# Designing a minibinder against a DUF4145 domain

The surface our binder covers is a patch of helices and adjoining loops on a DUF4145 domain-containing protein from Actinomycetes. It mixes hydrophobic side chains with arginines, glutamines and histidines. Every complex here is a computer model, and every outcome is predicted from those models rather than measured.

The target: MTNADEVLRQARGVLGGTHAVPAAQVSRVAAILARQALEELIVERLAQLGAQAPGATMRSKLVCLRGLGDDAAAESAMIAWDGLSRACHLHAYELMSTPEEVGYLIGLVEALLEPSEAGTSAAG

The starting binder, 68 residues long: MSRREEAEEVLRALDRIEARGPESAKIADALRQFIAEEGEPGLTPEDALEDMDDEAFDDFARLVRDLD

Modelled complex:
């Protein structure tokens, strides 16, 4: 979790203008960072559930996570992945994501830093 | 300049961004992961960039230049 947490902190910093990122690019860079953190968190949760999918797309990993029974995390991750992916790409005929929208999506990813109740230390 | 040469220049720019320090290295890492996610699994970064749609590549190359 340390790397994903650090990446999310940097995404927040970029969005808030505390890094050397041009103002026109802060939302895209923040979204790209948050998407990386999300992928790392999803890979880790899959590994905790005994699943590894090296080389699989994130869409496949998210479907797998949902199928393995962590529904709340999978739903949040799908929302975050879709929104962050839109924010990462320069839209073709769509409006760019606002910093407020990207901040909301970062919040969804931050919630995944907390272990789900199914993954408590009782499993040991 | 060929598309391959442009892709190689993007990757060199990512190397320059990474070299600036640990904060910039995390950004460069995230951009490399973006390239990997856009391409088919198992492609080299050069092949993944070459496979990008022309508009997507141009937009990504512009982003990298803005950060470089």
């Amino acid at each position: 979790m340390t790397n994903a947490d650090e990446v999310l902190r940097q995404a927040r910093g970029v969005l808030g203008g505390t890094h050397a990122v041009p103002a026109a690019q802060v939302s895209r860079v923040a979204a790209i960072l948050a998407r990386q953190a999300l992928e790392e968190l999803i890979v880790e949760r899959l590994a905790q559930l005994g699943a590894q999918a090296p080389g699989a797309t994130m869409r496949s990993k998210l479907v797998c996570l949902r199928g393995l029974g962590d529904d709340a995390a999978a739903e949040s991750a799908m929302i975050a992945w879709d929104g962050l992916s839109r924010a990462c790409h320069l839209h073709a005929y769509e409006l760019m994501s606002t910093p407020e929208e990207v901040g909301y999506l970062i919040g969804l990813v931050e919630a995944l830093l907390e272990p789900s109740e199914a993954g408590t230390s009782a499993a040991g | 300049m060929s598309r391959r040469e442009e892709a190689e220049e993007v990757l060199r720019a990512l190397d320059r961004i990474e070299a600036r320090g640990p904060e910039s290295a995390k950004i460069a890492d995230a951009l490399r992961q973006f390239i990997a996610e856009e391409g088919e699994p198992g492609l080299t970064p050069e092949d993944a960039l070459e496979d990008m749609d022309d508009e997507a590549f141009d937009d990504f190359a512009r982003l990298v230049r803005d950060l470089d």

The binder lays its second helix across target Gln10, Ile32, Leu33, Arg35 and Gln36, while its fourth helix meets target Val21, Gln25, Arg28 and Leu90. All mutations are in the binder. Each mutant is compared with its parent, the best design up to that point.

## Gly21→Ser/Glu38→Val/Asp59→Arg

Does this mutant bind more tightly than the parent? No, it is predicted to bind far less tightly. No reliable complex emerges, so we can only reason from the parent. Binder Gly21 is a loop residue with no stable contact, and Asp59 rests against target Leu90. Glu38 forms a salt bridge with target Arg35 and a hydrogen bond with His89. Valine can make neither, a plausible cost, though any of the mutations could be responsible.

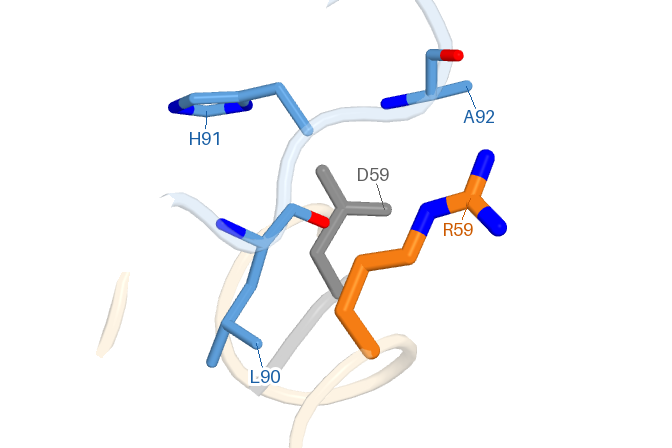
Asp59→Arg near target Leu90, His91 and Ala92, with the old side chain gray, the new one orange and target residues blue. Only one of the repeated predictions is pictured each time, with dashes for its possible hydrogen bonds; the discussion ignores those that don't recur across predictions.

## Glu23→Arg/Ala30→Leu/Glu55→Trp

Should we prioritize making this one? No, predicted binding falls sharply. The model cannot place it with confidence. In the parent, binder Glu23 hydrogen-bonds to target His19, Glu55 has no lasting partner, and Ala30 nestles against target Ile32, Leu33 and Gln36. Leucine may need more room than that spot offers.

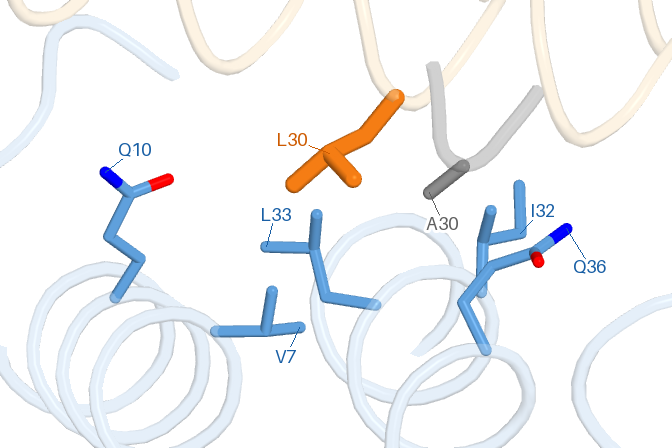
Ala30→Leu among target Val7, Gln10, Ile32, Leu33 and Gln36.

## Lys26→Met/Asp29→Tyr/Ala30→Leu

How do these mutations affect binding? Very unfavourably, the prediction says. Again there is no trustworthy pose. Methionine cannot keep binder Lys26's salt bridge with target Glu6, and tyrosine replaces an aspartate that only grazes target Gln36. Ala30→Leu is shared with the previous mutant, which makes it a suspect.

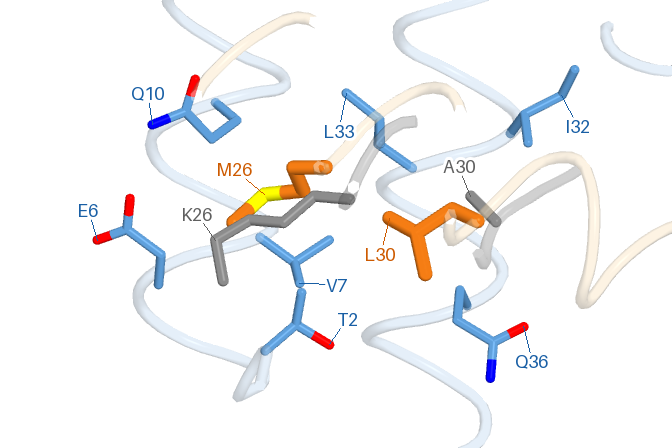
Lys26→Met and Ala30→Leu near target Glu6, Gln10, Ile32, Leu33 and Gln36.

## Glu23→Asp/Phe34→Val/Pro41→Glu

Is the grip tighter here? No, it is predicted to loosen. Binder Phe34 spans target Ile32, Arg35, Cys88 and His89, whereas valine reaches only Ile32, and binder Glu38 loses His89 too. Binder Asp23 hydrogen-bonds to target Gln10 but not His19, and Glu41 only brushes target Gly55, where proline had rested. Binder Phe60 gains target Leu90, but the shrinkage at 34 probably matters more.

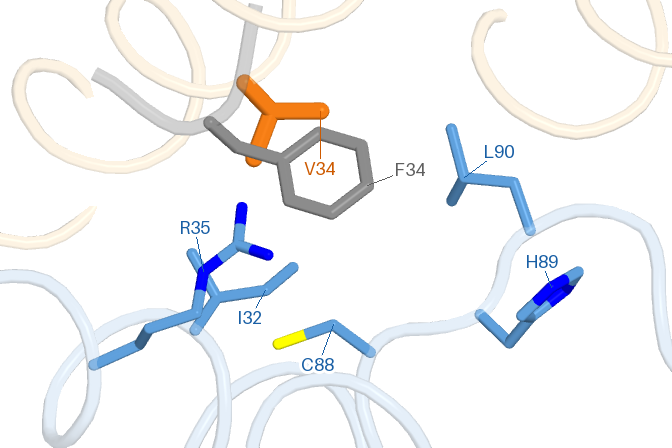
Phe34→Val beside target Ile32, Arg35, Cys88 and His89.

## Glu23→Arg/Phe34→Ile/Asp59→Glu

Does this mutant deserve priority? No, computed binding falls. Like valine, binder Ile34 touches only target Ile32, and Glu38 again lets go of target His89. Binder Arg23 lies against target His19 without glutamate's hydrogen bond. New salt bridges, from binder Glu59 to target Arg28 and binder Glu37 to target Arg35, evidently do not make up the difference.

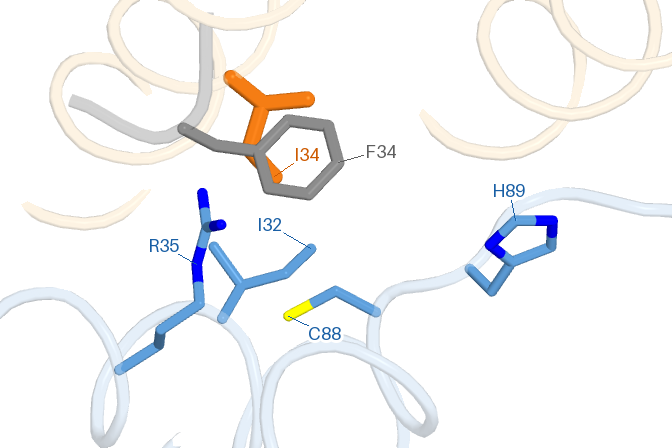
Phe34→Ile beside target Ile32, Arg35, Cys88 and His89.

## Leu31→Ala/Glu37→Leu/Glu38→Gln

What is the effect of this set? It is unfavourable, and modelled binding suffers. Binder Leu37 removes a negative charge near target Glu39 and stays against Trp81, but loses the hydrogen bond to Met58's backbone. Binder Ala31 scarcely reaches target Ile32, and neutral Gln38 gives up the bonds to target Arg35 and His89. Binder Glu23 also loses its bond to target His19. Several losses arrive together, so we cannot single one out.

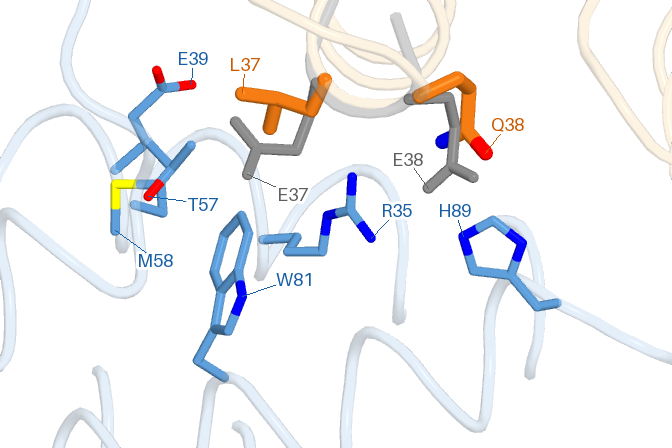
Glu37→Leu and Glu38→Gln near target Arg35, Glu39, Met58, Trp81 and His89.

## Lys26→Leu/Gln33→Ile

Does this pair tighten binding? Yes, by prediction it does, and the mutant becomes the parent. Binder Leu26 gives up the salt bridge to target Glu6, keeps Gln10 and adds Leu33. Binder Ile33 stays against target Gln36 but drops the hydrogen bond to Glu39. Binder Glu23 loses its hydrogen bonds as well. Exposed polar bonds compete with water and are often worth little, so burying hydrophobic surface may be the better trade, though the pair must share the credit.

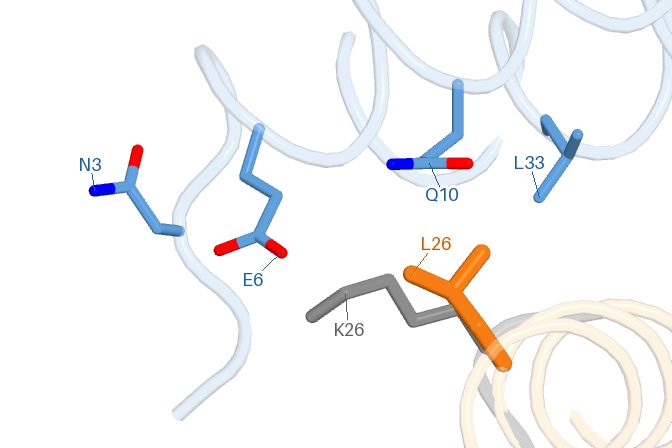
Lys26→Leu near target Asn3, Glu6, Gln10 and Leu33.

## Glu23→Asp

Should this mutation move up our list? There is no particular reason, since predicted binding is about unchanged. The shorter binder side chain stays against target His19 and adds a hydrogen bond to Gln10. An extra bond in a model need not bring an advantage, and we keep the parent.

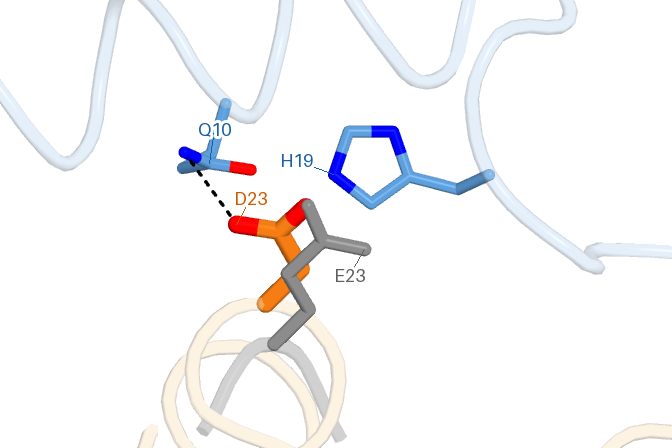
Glu23→Asp beside target Gln10 and His19.

## Ala30→Leu/Arg62→Gln

How does binding respond? In the model, it suffers badly. Binder Leu30 adds target Val7 and Gln36 to alanine's contact with Leu33. Yet binder Leu26 loses target Leu33, and binder Leu63 loses target Arg28. Since binder Arg62 only skimmed target Gln25, and glutamine holds nothing, the likelier explanation is that leucine wedges the surfaces apart.

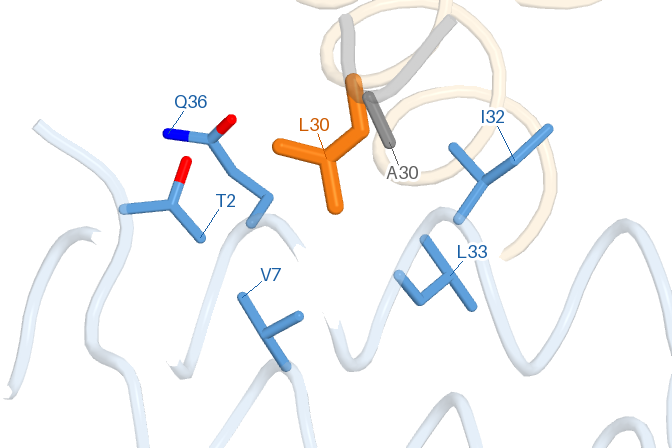
Ala30→Leu among target Val7, Ile32, Leu33 and Gln36.

## Ala30→Gln/Gln33→Ile background: Ile33→Met/Glu37→Tyr

Does Ala30→Gln/Ile33→Met/Glu37→Tyr bind more tightly? No, far less tightly by prediction. Binder Gln30 touches target Leu33 and Gln36, Met33 retains target Gln36, and Tyr37 trades an awkward charge near target Glu39 for contact with Trp81. These contacts do not explain the drop, although position 30 has once more been enlarged.

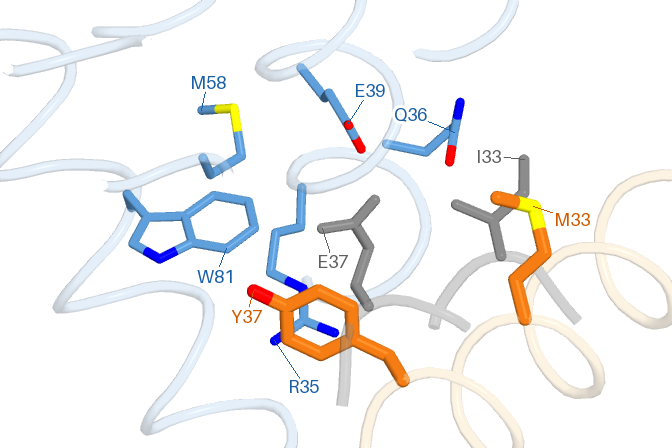
Glu37→Tyr and Ile33→Met near target Arg35, Gln36, Glu39, Met58 and Trp81.

## Phe34→Leu

Is this one worth prioritizing? Not especially: computed binding stays about level, and the parent stands. Binder Leu34 keeps target Ile32 and Cys88 while losing Arg35 and His89. Binder Glu38's salt bridge goes too, and Ile27 replaces Leu26 and Ala30 against target Leu33. Unlike valine and isoleucine, leucine still reaches target Cys88, which suggests that reach matters more than an aromatic ring.

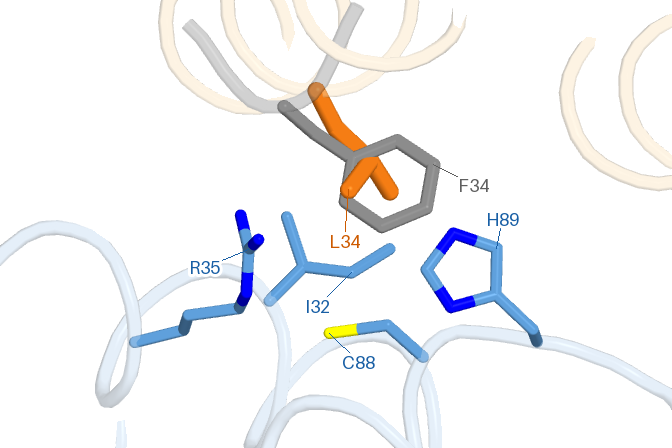
Phe34→Leu beside target Ile32, Arg35, Cys88 and His89.

## Glu37→Ser

What does this mutation do to binding? Its predicted effect is favourable, and we carry it forward. Binder Glu37 sits near the like charge of target Glu39. Serine removes that repulsion and hydrogen-bonds to target Arg35, while binder Leu26 gains target Glu6 and Val7. Leucine and tyrosine also removed the charge, in mutants that fared worse. Their companion mutations cloud the comparison, but being small and polar may be part of serine's advantage.

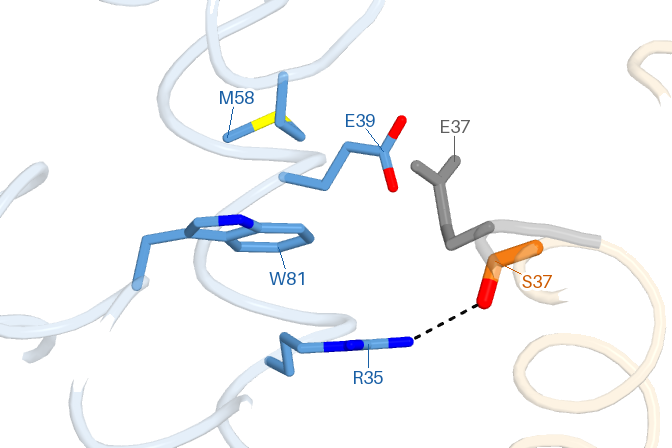
Glu37→Ser near target Arg35, Glu39, Met58 and Trp81.

## Phe34→Glu/Leu63→Phe

Do we get tighter binding? No, the model expects it to be much weaker. Binder Glu34 forms a salt bridge with target Arg35 but abandons Ile32, Cys88 and His89, and binder Ser37 loses its hydrogen bond. Binder Phe63 adds target Val29 and Ile32 to leucine's Gln25 and Arg28. A charge is probably a poor substitute for hydrophobic packing at 34, though crowding at 63 could contribute.

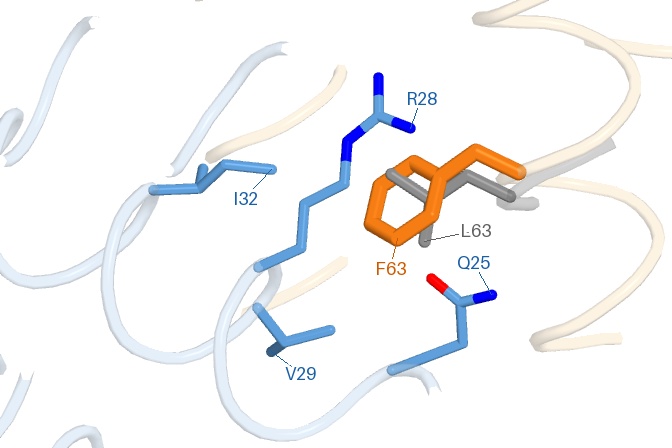
Leu63→Phe against target Gln25, Arg28, Val29 and Ile32.

## Leu26→Gln/Asp66→His/Leu67→Ile

Would we put this mutant first in line? No, predicted binding declines. Binder Gln26 hydrogen-bonds to target Gln10 but surrenders Glu6, Val7 and Leu33. Binder His66 swaps a hydrogen bond to target Gln25 for contact with Pro22. Binder Ile67 loses leucine's snug fit against target Val21 and Val29. Thinner hydrophobic packing at both sites is a reasonable explanation.

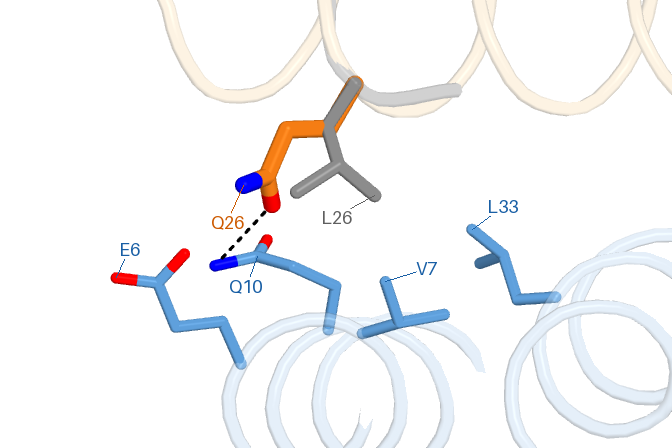
Leu26→Gln near target Glu6, Val7, Gln10 and Leu33.

## Leu67→Arg

How should we characterise this change? As strongly unfavourable for predicted binding. The model finds no convincing placement, and here a single mutation is responsible. Binder Leu67 lies against target Val21 and Val29, which offer nothing to a charged group. Arginine presumably cannot settle there without an expensive loss of surrounding water.

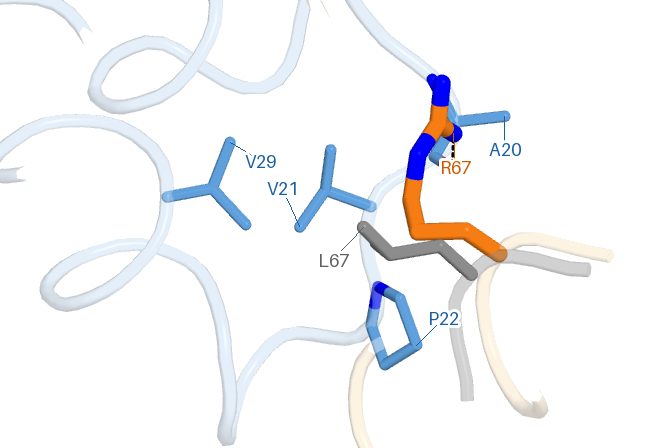
Leu67→Arg near target Ala20, Val21, Pro22 and Val29.

## Glu23→Asp/Leu31→Gln/Ala56→Glu

Does this mutant hold the target more tightly? Yes, the prediction is tighter, making it the new parent. The binder shifts its pose. Its Asp23 hydrogen-bonds to target His19 and the backbone of Ala20, and its Gln31 exchanges packing with target Ile32 for a hydrogen bond to Arg28. Binder Glu56 just grazes target His89.

Binder Leu26 moves from target Glu6 and Val7 to His19, Ile27 moves from target Val29 to Val21, and Ile33 gains target Ile32. Glu23→Asp alone was neutral in an earlier parent, so the gain may depend on the combination and its new seating.

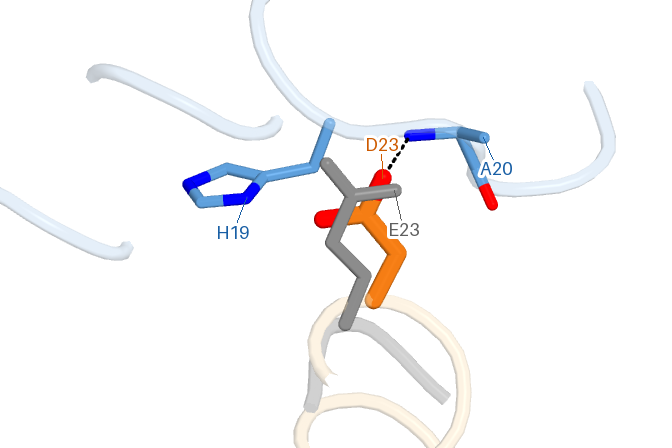
Glu23→Asp beside target His19 and Ala20, with the old binder laid onto the new pose.

## Asp23→Ser/Ala30→Ile/Phe34→Leu

Should we give this mutant priority? No, predicted binding drops steeply, and the parent stays. There is no dependable pose to inspect. Serine may not sustain binder Asp23's bonds to target His19 and Ala20, and leucine at 34 was tolerated only as tested before the shift. Binder Ala30 now makes just glancing contact with target Val29 and Ile32, yet enlarging it again accompanies a large loss.

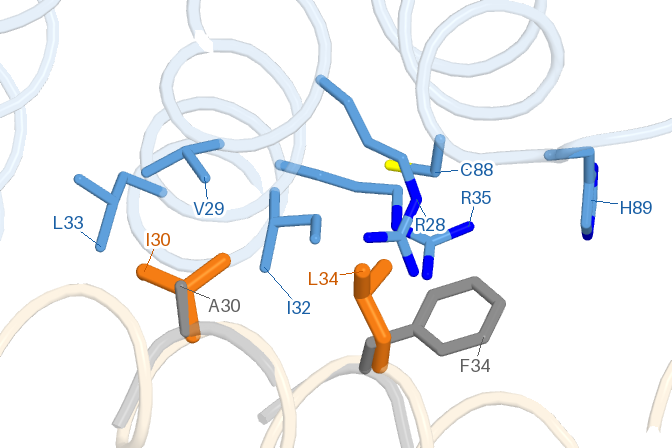
Phe34→Leu and Ala30→Ile near target Val29, Ile32, Leu33, Cys88 and His89, with the mutant laid onto the parent's pose.

## What does this target want?

The best design overall carries Glu23→Asp/Lys26→Leu/Leu31→Gln/Gln33→Ile/Glu37→Ser/Ala56→Glu. It is predicted to bind far better than the starting binder, with a confidently modelled interface.

Its sequence: MSRREEAEEVLRALDRIEARGPDSALIADAQRIFIASEGEPGLTPEDALEDMDDEEFDDFARLVRDLD

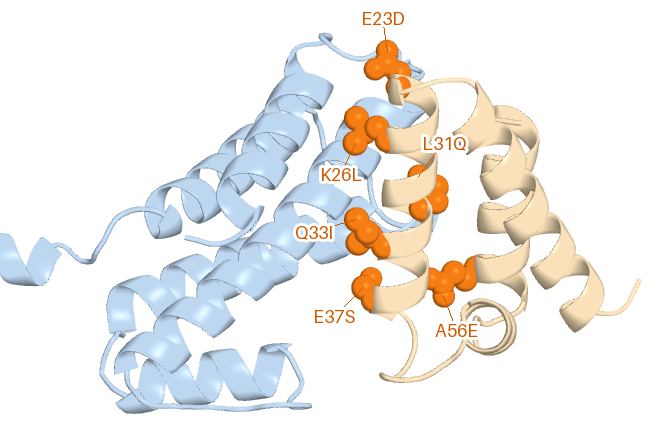
The final complex, with the target pale blue, the binder pale orange and side chains that differ from the start as orange spheres.

The predictions favor a hydrophobic face on the binder's second helix: Leu26 against target Gln10, His19 and Leu33, Ile27 against target Val21, and Ile33 against target Ile32 and Gln36. Binder position 34 appears to need a hydrophobic side chain that reaches both target Ile32 and Cys88, as phenylalanine and leucine can. On the fourth helix, binder Phe60 and Leu63 cover target Leu90, and Leu67 ends up against target Pro22.

Around that face, they favor well-placed polar groups: binder Asp23 for target His19 and Ala20, Gln31 for target Arg28, Ser37 for target Arg35, and Glu38 for target Arg35 and His89. Of these, only serine shows a predicted gain on its own.

They argue against arginine at binder position 67, glutamate at 37 beside target Glu39, and short, beta-branched or charged residues at 34. Above all, they favor keeping binder position 30 small. It was never mutated alone, but every mutant that enlarged it was predicted to bind far worse.